Target, a thioesterase domain-containing protein from Micromonosporaceae (possibly just one domain of it): MDANRGPNRPVSHFAETDYCYGTGALAMRVDRVDWTRPIQRDGENWYEVEGVEVTPDGREIGRRQALVRGRRLSALQRNTRS

Starting binder, a 119-residue nanobody: QVQLVESGGGLVQAGGSLRLSCAASGSIFSLNAVGWYRQAPGKQRELVATITSTGKTHYADSVKGRFTISRDNAKNTVYLQMNSLKPEDTAVYYCRHHDSRSNDRLGYWGQGTQVTVSS

Here is the predicted structure of the unmutated complex.
């Protein structure tokens, strides 16, 4: 079922300092975060993410992975508080 | 399709040096960004150093000034020169290739290369 293929998933924006392996801001629709394998970087947890990179106007560029500062993923993070 | 192979680990006395290599196995390709990571027993895996395709580098605070990441594009190889090694640098070291367009192996890690620093 392709219910998640539309543009209904929000675009996340990461500043250059909040992700690894690129230059400039990164815009992507995040499909998956590996919450089970945090990477320690200078006292913070960072997580590998996968999704679709988009242009500033929302056009899909292609699939992408990145390592992202955990605090920038809080809206996507599984949270035990309701 | 493309795999990165870590090598160059070993046993060294504190204050010594090692150079780790991260080389593509199989087909020749241009490396995108590469990161070196390490994990000691009982600890979380941590980022050590990164290098982009344009040569921009970043280092963890714990290794800055002692470790140097570099790339040799002719050999499709990324190196981690580790100087002034301390026992706390003992870990399995891993490299990862981050191709922004084609890497879909989220969560996979290779065998790594063991570095052991004795006092």
């Amino acid at each position: 079922m392709d219910a998640n293929r539309g543009p209904n998933r929000p675009v996340s924006h990461f500043a250059e300092t909040d992700y690894c392996y690129g230059t400039g801001a990164l815009a992507m629709r995040v499909d998956r975060v590996d919450w089970t394998r945090p990477i320690q970087r200078d006292g913070e947890n960072w997580y590998e993410v996968e999704g679709v990179e988009v242009t500033p106007d929302g056009r899909e560029i292609g699939r992408r992975q990145a390592l992202v500062r955990g605090r920038r993923l809080s809206a996507l993070q599984r949270n035990t508080r309701s | 399709q493309v795999q990165l192979v870590e090598s160059g680990g070993g046993l060294v006395q504190a204050g010594g040096s090692l150079r780790l290599s991260c080389a593509a196995s199989g087909s020749i390709f241009s490396l995108n960004a590469v990161g070196w990571y390490r994990q000691a027993p009982g600890k979380q895996r941590e980022l050590v150093a990164t290098i982009t395709s344009t040569g921009k580098t970043h280092y963890a605070d714990s290794v800055k000034g002692r470790f140097t990441i570099s790339r040799d594009n002719a050999k499709n190889t990324v190196y981690l020169q580790m100087n002034s090694l301390k026992p706390e640098d003992t870990a399995v070291y891993y490299c990862r290739h981050h191709d922004s367009r084609s890497n879909d192996r989220l969560g996979y890690w290779g065998q790594g290369t063991q570095v052991t620093v004795s006092s």

The site was a surface of strands and loops. The target's Y21 lay among residues from all three binder CDRs, while its I39 to D42 stretch ran along the binder's framework. CDR3 reached toward the target's E48, E50 and R63 to Q65. Numbering is sequential along each chain, rather than by an antibody scheme. All structures were computed, and all binding outcomes were predicted from them, not measured. The starting design served as the initial running best.

The first variant, G35->K, replaced a CDR1 glycine that only grazed the target's Y21. It was predicted to be very harmful, and no reliable complex emerged. Glycine has no side chain, so a long, charged lysine probably found no room beside the ring.

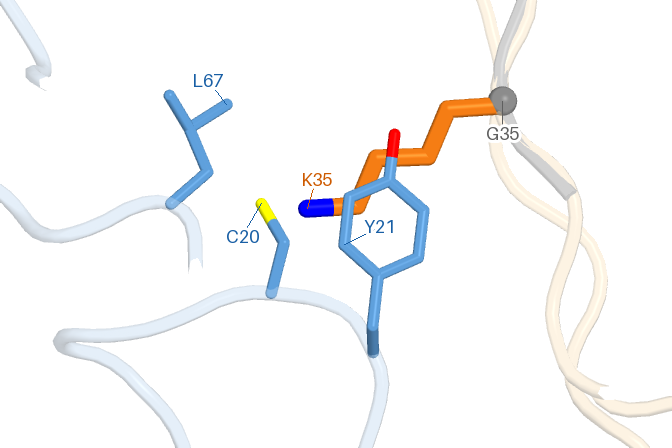
G35->K on the earlier design's pose near target C20, Y21 and L67, with the old side chain gray, the new one orange and target residues blue. Throughout, dashed lines are the polar contacts of just the one model drawn; only those that persist from model to model count as bonds in the text.

S100->N changed a CDR3 serine that brushed the target's R63, R64 and Q65. The prediction was that it was harmless. Asparagine hydrogen-bonded to target R64, and binder Q44 picked up contact with target P38, but the running best stayed. An exposed hydrogen bond may gain little over bonding to water.

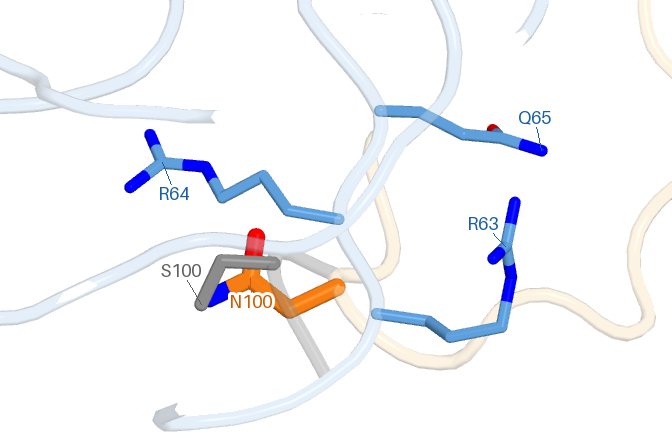
S100->N beside target R63, R64 and Q65.

A33->V enlarged a CDR1 residue resting against the target's Y21. This was predicted to be very harmful. Valine still met the ring, but binder D61 lost its backbone hydrogen bond to target D42. The branched side chain may have nudged the binder out of register.

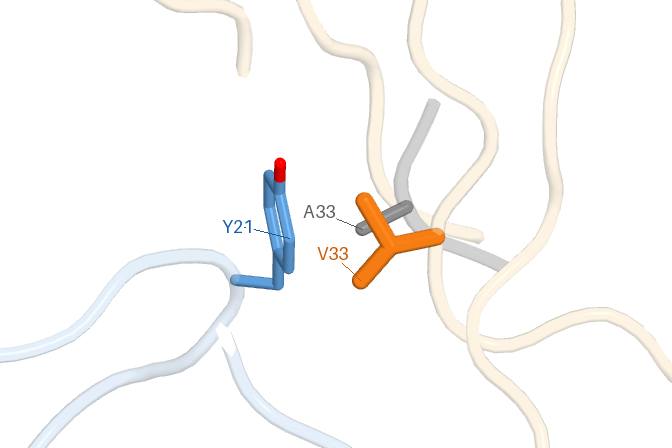
A33->V next to target Y21.

A33->V + S100->F + R101->Q + L106->I paired that mutation with changes in CDR3. There, S100 and R101 had lightly touched the target around R63, and L106 had lain against target R32, E48, E50 and Q65. The set was predicted to be harmful. F100 met target R64, I106 spread over more of the target and Q101 made no lasting contact. The bond from binder D61 vanished again, making V33 a plausible culprit, perhaps partly offset by the other mutations.

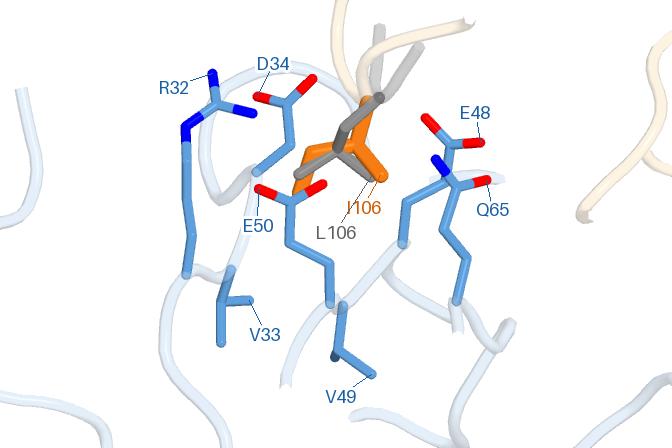
L106->I among target R32, D34, E48, E50 and Q65.

A33->F + T50->K altered CDR1 and CDR2 residues that both leaned on the target's Y21. The pair was predicted to be very harmful, leaving no dependable pose. Crowding at 33 would agree with the valine result, though a buried charge at 50 could also have contributed.

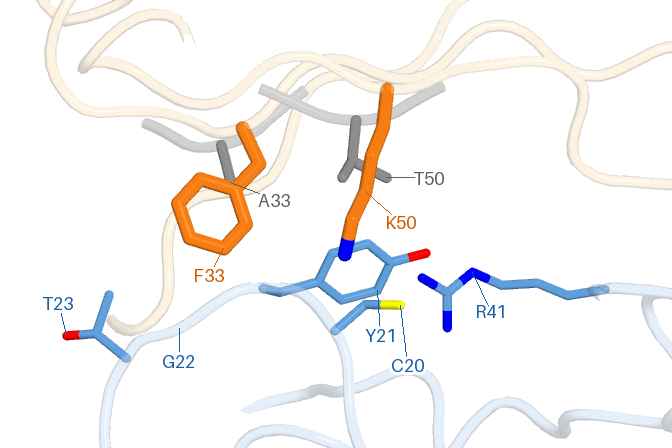
A33->F + T50->K around target C20, Y21, T23 and R41.

In T50->I + H98->N + S100->N + D104->E, binder T50 and CDR3's H98 had flanked the target's Y21, while S100 and D104 had skimmed target Q65. This variant was also predicted to be very harmful and could not be placed with confidence. Since N100 alone had been tolerated, suspicion fell mainly on the changes around Y21.

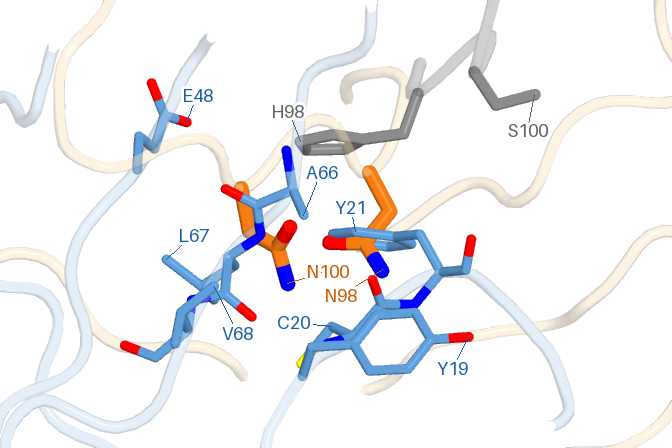
S100->N and H98->N on the earlier design's pose, near target Y21, E48, A66 and L67.

G35->W + Y59->W + S100->D + L106->D came next. Binder G35, CDR2's Y59 and S100 had marginal contacts with target Y21, D42 and R63 to Q65, respectively, while L106 lay against target E48 and E50. The combination was predicted to be very harmful, with no credible complex. Tryptophan may have overfilled position 35, and aspartate at 106 may have been repelled by the glutamates.

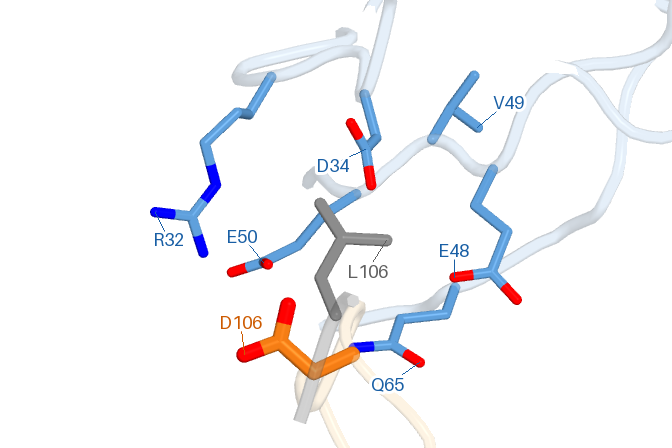
L106->D on the earlier design's pose, facing target R32, E48, E50 and Q65.

K56->Y + H58->W + S100->Y + R105->T involved CDR2's salt bridge from K56 to target E16 and its hydrogen bond from H58 to target R41. In CDR3, S100 and R105 had been only loosely engaged near target Q65. Together the mutations were predicted to be harmful. Both polar links disappeared and T105 had no steady partner, although W58 still touched target R41 and Y100 met target R64. Binder L47 also lost contact with R41, and D61 its bond to target D42, suggesting that added bulk disturbed this edge.

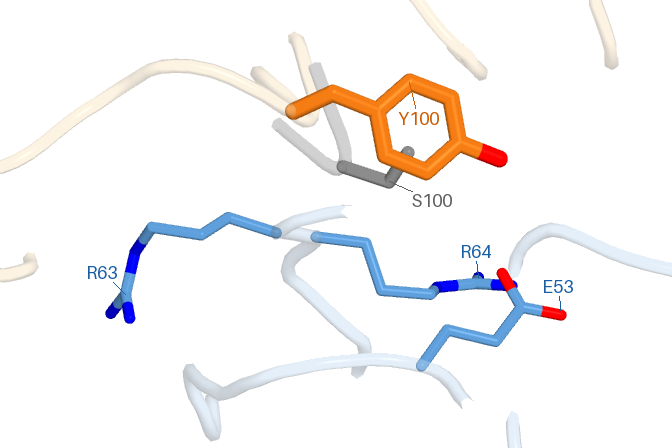
S100->Y near target E53, R63 and R64, with the old binder laid onto the new pose.

V34->P changed a CDR1 residue that scarcely reached the target's Y21. It was predicted to be harmful. Proline made no steady contact, binder R45 came away from target I39, and the D61 bond was lost. Lacking a backbone NH, proline may have distorted the strand that supports this face.

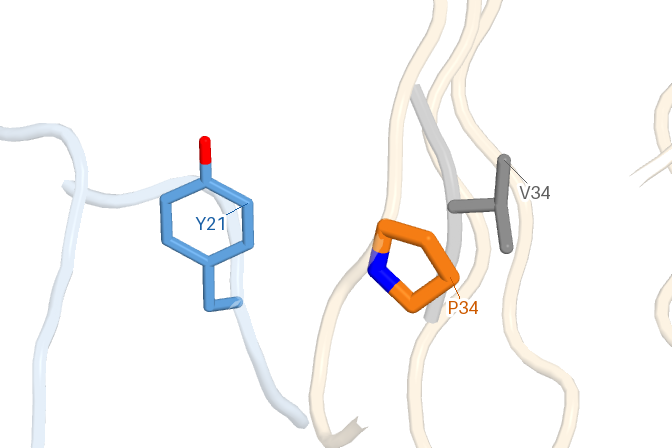
V34->P near target Y21.

S100->P + N103->F changed two CDR3 residues, the first only brushing target R63 to Q65 and the second without a stable partner. The pair was predicted to be helpful and became the running best. P100 settled against target R64 and made a backbone-to-backbone hydrogen bond with Q65, while F103 covered target E50, R63, R64 and Q65. Proline may have stiffened the loop, and the long side chains of these polar residues offer carbon surfaces for a ring. This variant could not separate the two effects.

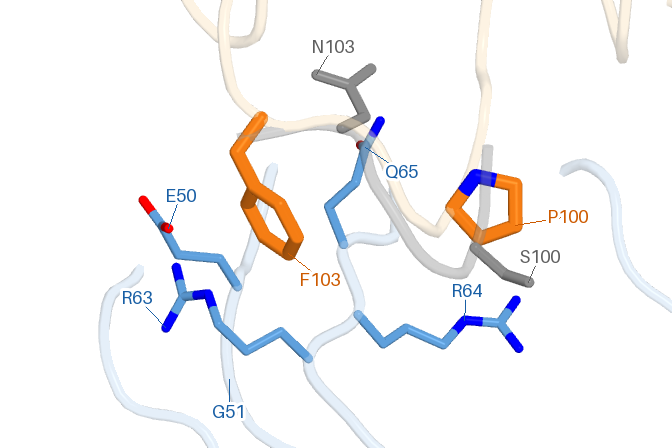
N103->F and S100->P against target E50, R63, R64 and Q65.

H58->S shrank the CDR2 histidine that lay against the target's R41 and hydrogen-bonded to it. This too was predicted to be helpful, and it was carried forward. Serine kept a hydrogen bond to R41, and binder Y59 gained a backbone bond to the same arginine. The smaller side chain probably let R41 approach the binder's main chain.

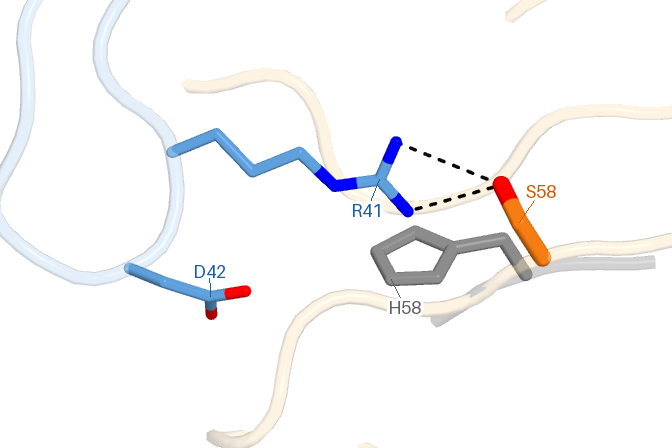
H58->S beside target R41 and D42.

T50->N + H98->N + P100->R + S102->N replaced the binder's T50 and H98 at target Y21, along with P100 and CDR3's S102, both held to target Q65 by backbone hydrogen bonds. The result was predicted to be very harmful. N50 bonded to target R41, N98 still touched Y21, and R100 bonded to target T23 and paired with E53, though close to the like-charged R64. Binder positions 99, 100 and 102 all lost their bonds to Q65, which probably outweighed the new polar contacts.

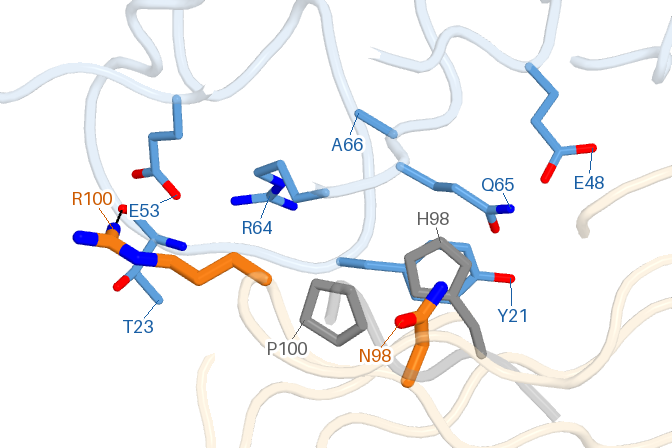
P100->R and H98->N near target Y21, T23, E53, R64 and Q65.

K56->N + D99->E changed the lysine that paired with target E16 and touched T23, and a CDR3 aspartate with a backbone bond to target Q65. These were predicted to be harmless, and the running best was unchanged. N56 merely grazed T23, while E99 kept the backbone bond. The E16 salt bridge therefore seemed dispensable, perhaps because it was exposed to water.

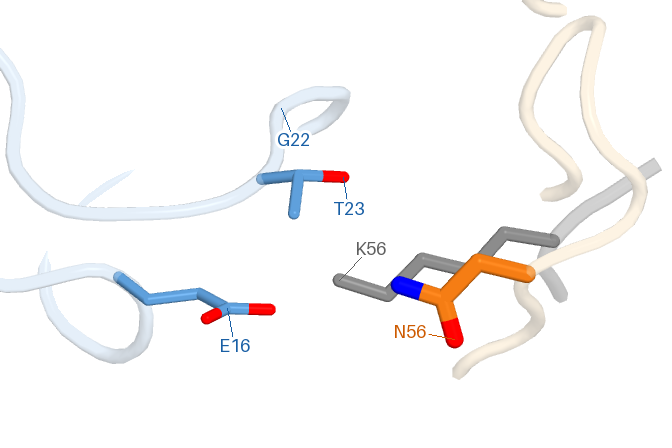
K56->N near target E16, G22 and T23.

R101->N removed a CDR3 arginine that, in the running best, formed a salt bridge with target E53 and bonded to the backbone of target R63. The mutation was predicted to be harmful. Asparagine retained only a faint contact with R63, presumably lacking the reach and charge to do either job.

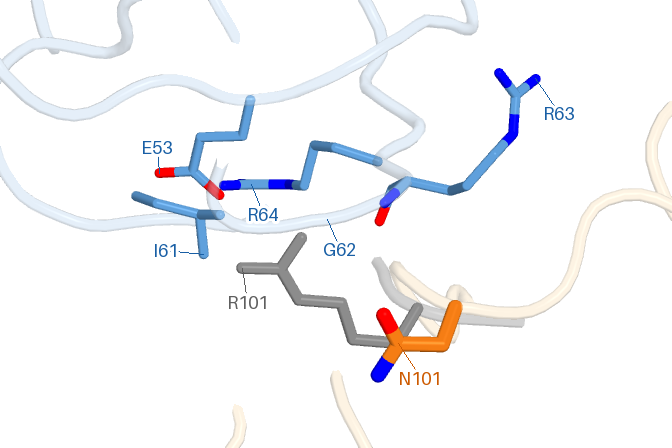
R101->N near target E53, I61, G62, R63 and R64.

In G35->M + Y59->G + S102->Q + L106->M, binder G35 had been close to target Y21, Y59 and S102 had backbone bonds to target R41 and Q65, and L106 rested on target E48. The variant was predicted to be very harmful. M35 pressed against Y21 and M106 gained contacts, but G59 and Q102 disengaged. Binder T50 left Y21, and D99 and P100 lost their bonds to Q65, although H98 gained one. Bulk at 35 may again have displaced the binder, but the other mutations could share the blame.

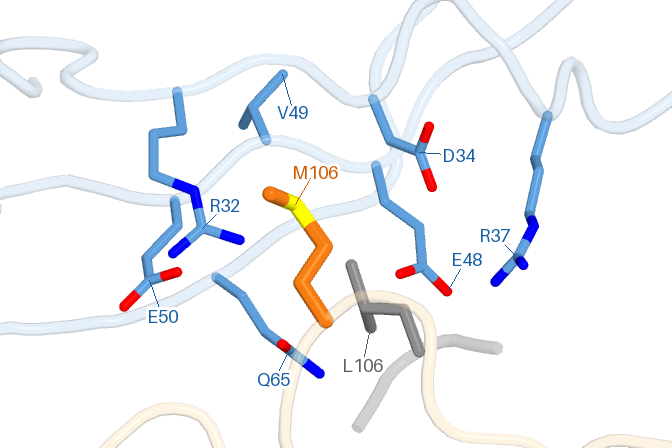
L106->M among target R32, D34, E48, V49 and E50.

T50->F + T52->N + S102->D + L106->Y changed two CDR2 threonines against target Y21, the serine bonded to target Q65 and the leucine on target E48. The set was predicted to be helpful and became the new running best. F50 spanned target C20, Y21 and R41, N52 stayed on Y21, Y106 lay on target E50, and D102 only skimmed Q65. Backbone bonds to R41 now came from binder L47 and S58 instead of Y59. Fuller packing by F50 was a plausible explanation, though no mutation was tested alone.

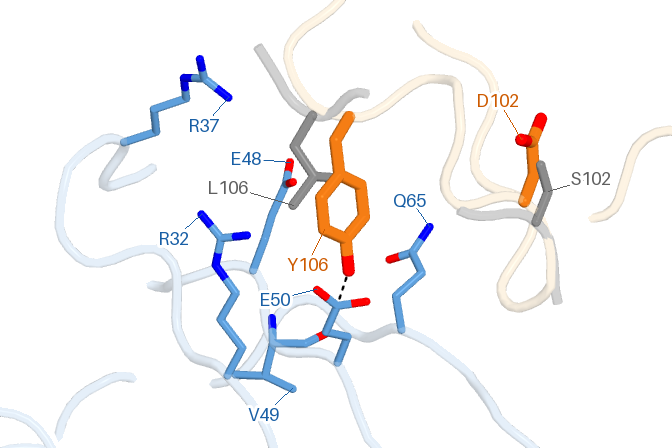
L106->Y and S102->D near target R37, E48, E50 and Q65.

F50->T + T54->R + D99->P + P100->L removed the ring spanning target C20, Y21 and R41, changed a CDR2 residue at the fringe of target T23, and replaced two residues bonded to target Q65. It was predicted to be harmful. Of the ring's partners, T50 kept only Y21, and R54 remained peripheral. L100 touched target R64, but both Q65 bonds were gone. Binder L47 and S58 lost their backbone bonds to R41, while Y59 regained its own and H98 bonded to Y21. Poorer packing, a reshaped CDR3 or both could have been responsible.

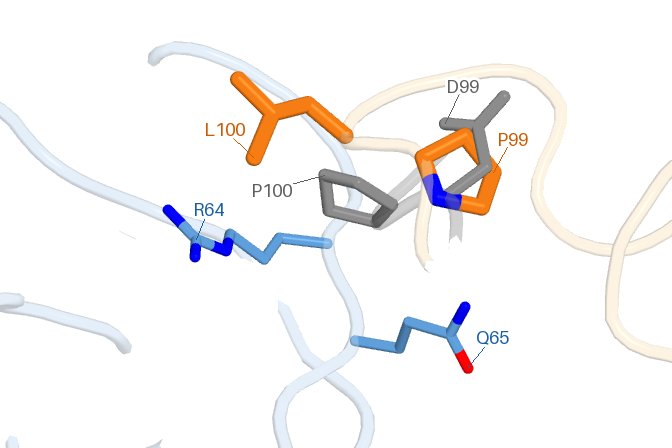
P100->L and D99->P beside target R64 and Q65.

F103->N restored the original asparagine in place of the ring covering target E50 and R63 to Q65. The reversal was predicted to be harmful. N103 made only glancing contacts, binder D99 lost its bond to target Q65, and binder W109 left target I39. This isolated a contribution from F103, which probably steadied CDR3 as well as burying surface.

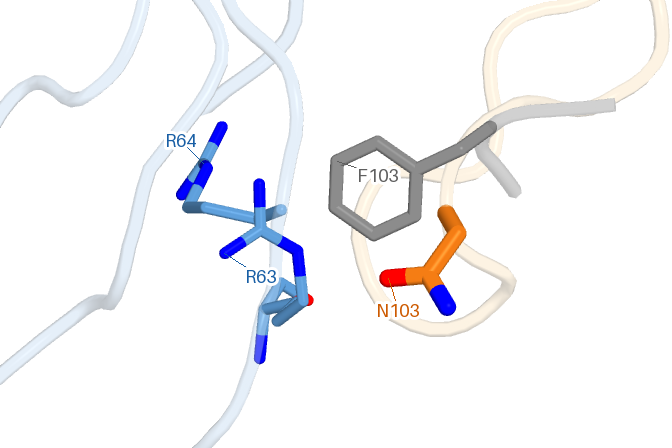
F103->N near target R63 and R64, with the old binder laid onto the new pose.

The best design overall carried T50->F + T52->N + H58->S + S100->P + S102->D + N103->F + L106->Y. It was predicted to be far better than the start, with a confidently modelled interface.

Its sequence: QVQLVESGGGLVQAGGSLRLSCAASGSIFSLNAVGWYRQAPGKQRELVAFINSTGKTSYADSVKGRFTISRDNAKNTVYLQMNSLKPEDTAVYYCRHHDPRDFDRYGYWGQGTQVTVSS

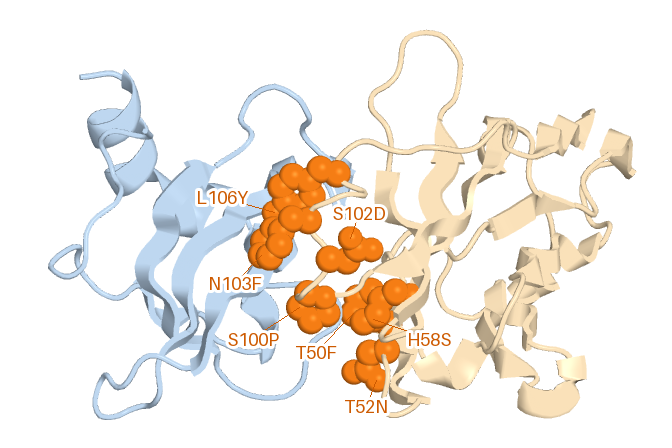
The final complex, with the target pale blue, the binder pale orange and side chains that differ from the start as orange spheres.

For this target, the predictions favored a snug enclosure of its Y21. On the binder, that meant alanine at 33, glycine at 35 and the retained Y37 and H98, with phenylalanine at 50 supported as part of a group. Along the target's I39 to D42, they favored a small hydrogen-bonding serine at binder position 58. The framework contacts from binder R45, L47 and W109 persisted in the best design, as did R96's salt bridge with target E48, although these residues were never mutated.

In CDR3, the predictions favored phenylalanine at 103 over the target's E50 and R63 to Q65, arginine at 101 reaching target E53, and backbone bonds to target Q65 from positions 99 and 100. Proline at 100 and tyrosine at 106 fitted this arrangement without being individually proven, while binder K56 appeared replaceable. The changes to avoid were added bulk at 33 or 35, proline at 34, and combinations that loosened the hold on target Q65, even when they brought new contacts elsewhere.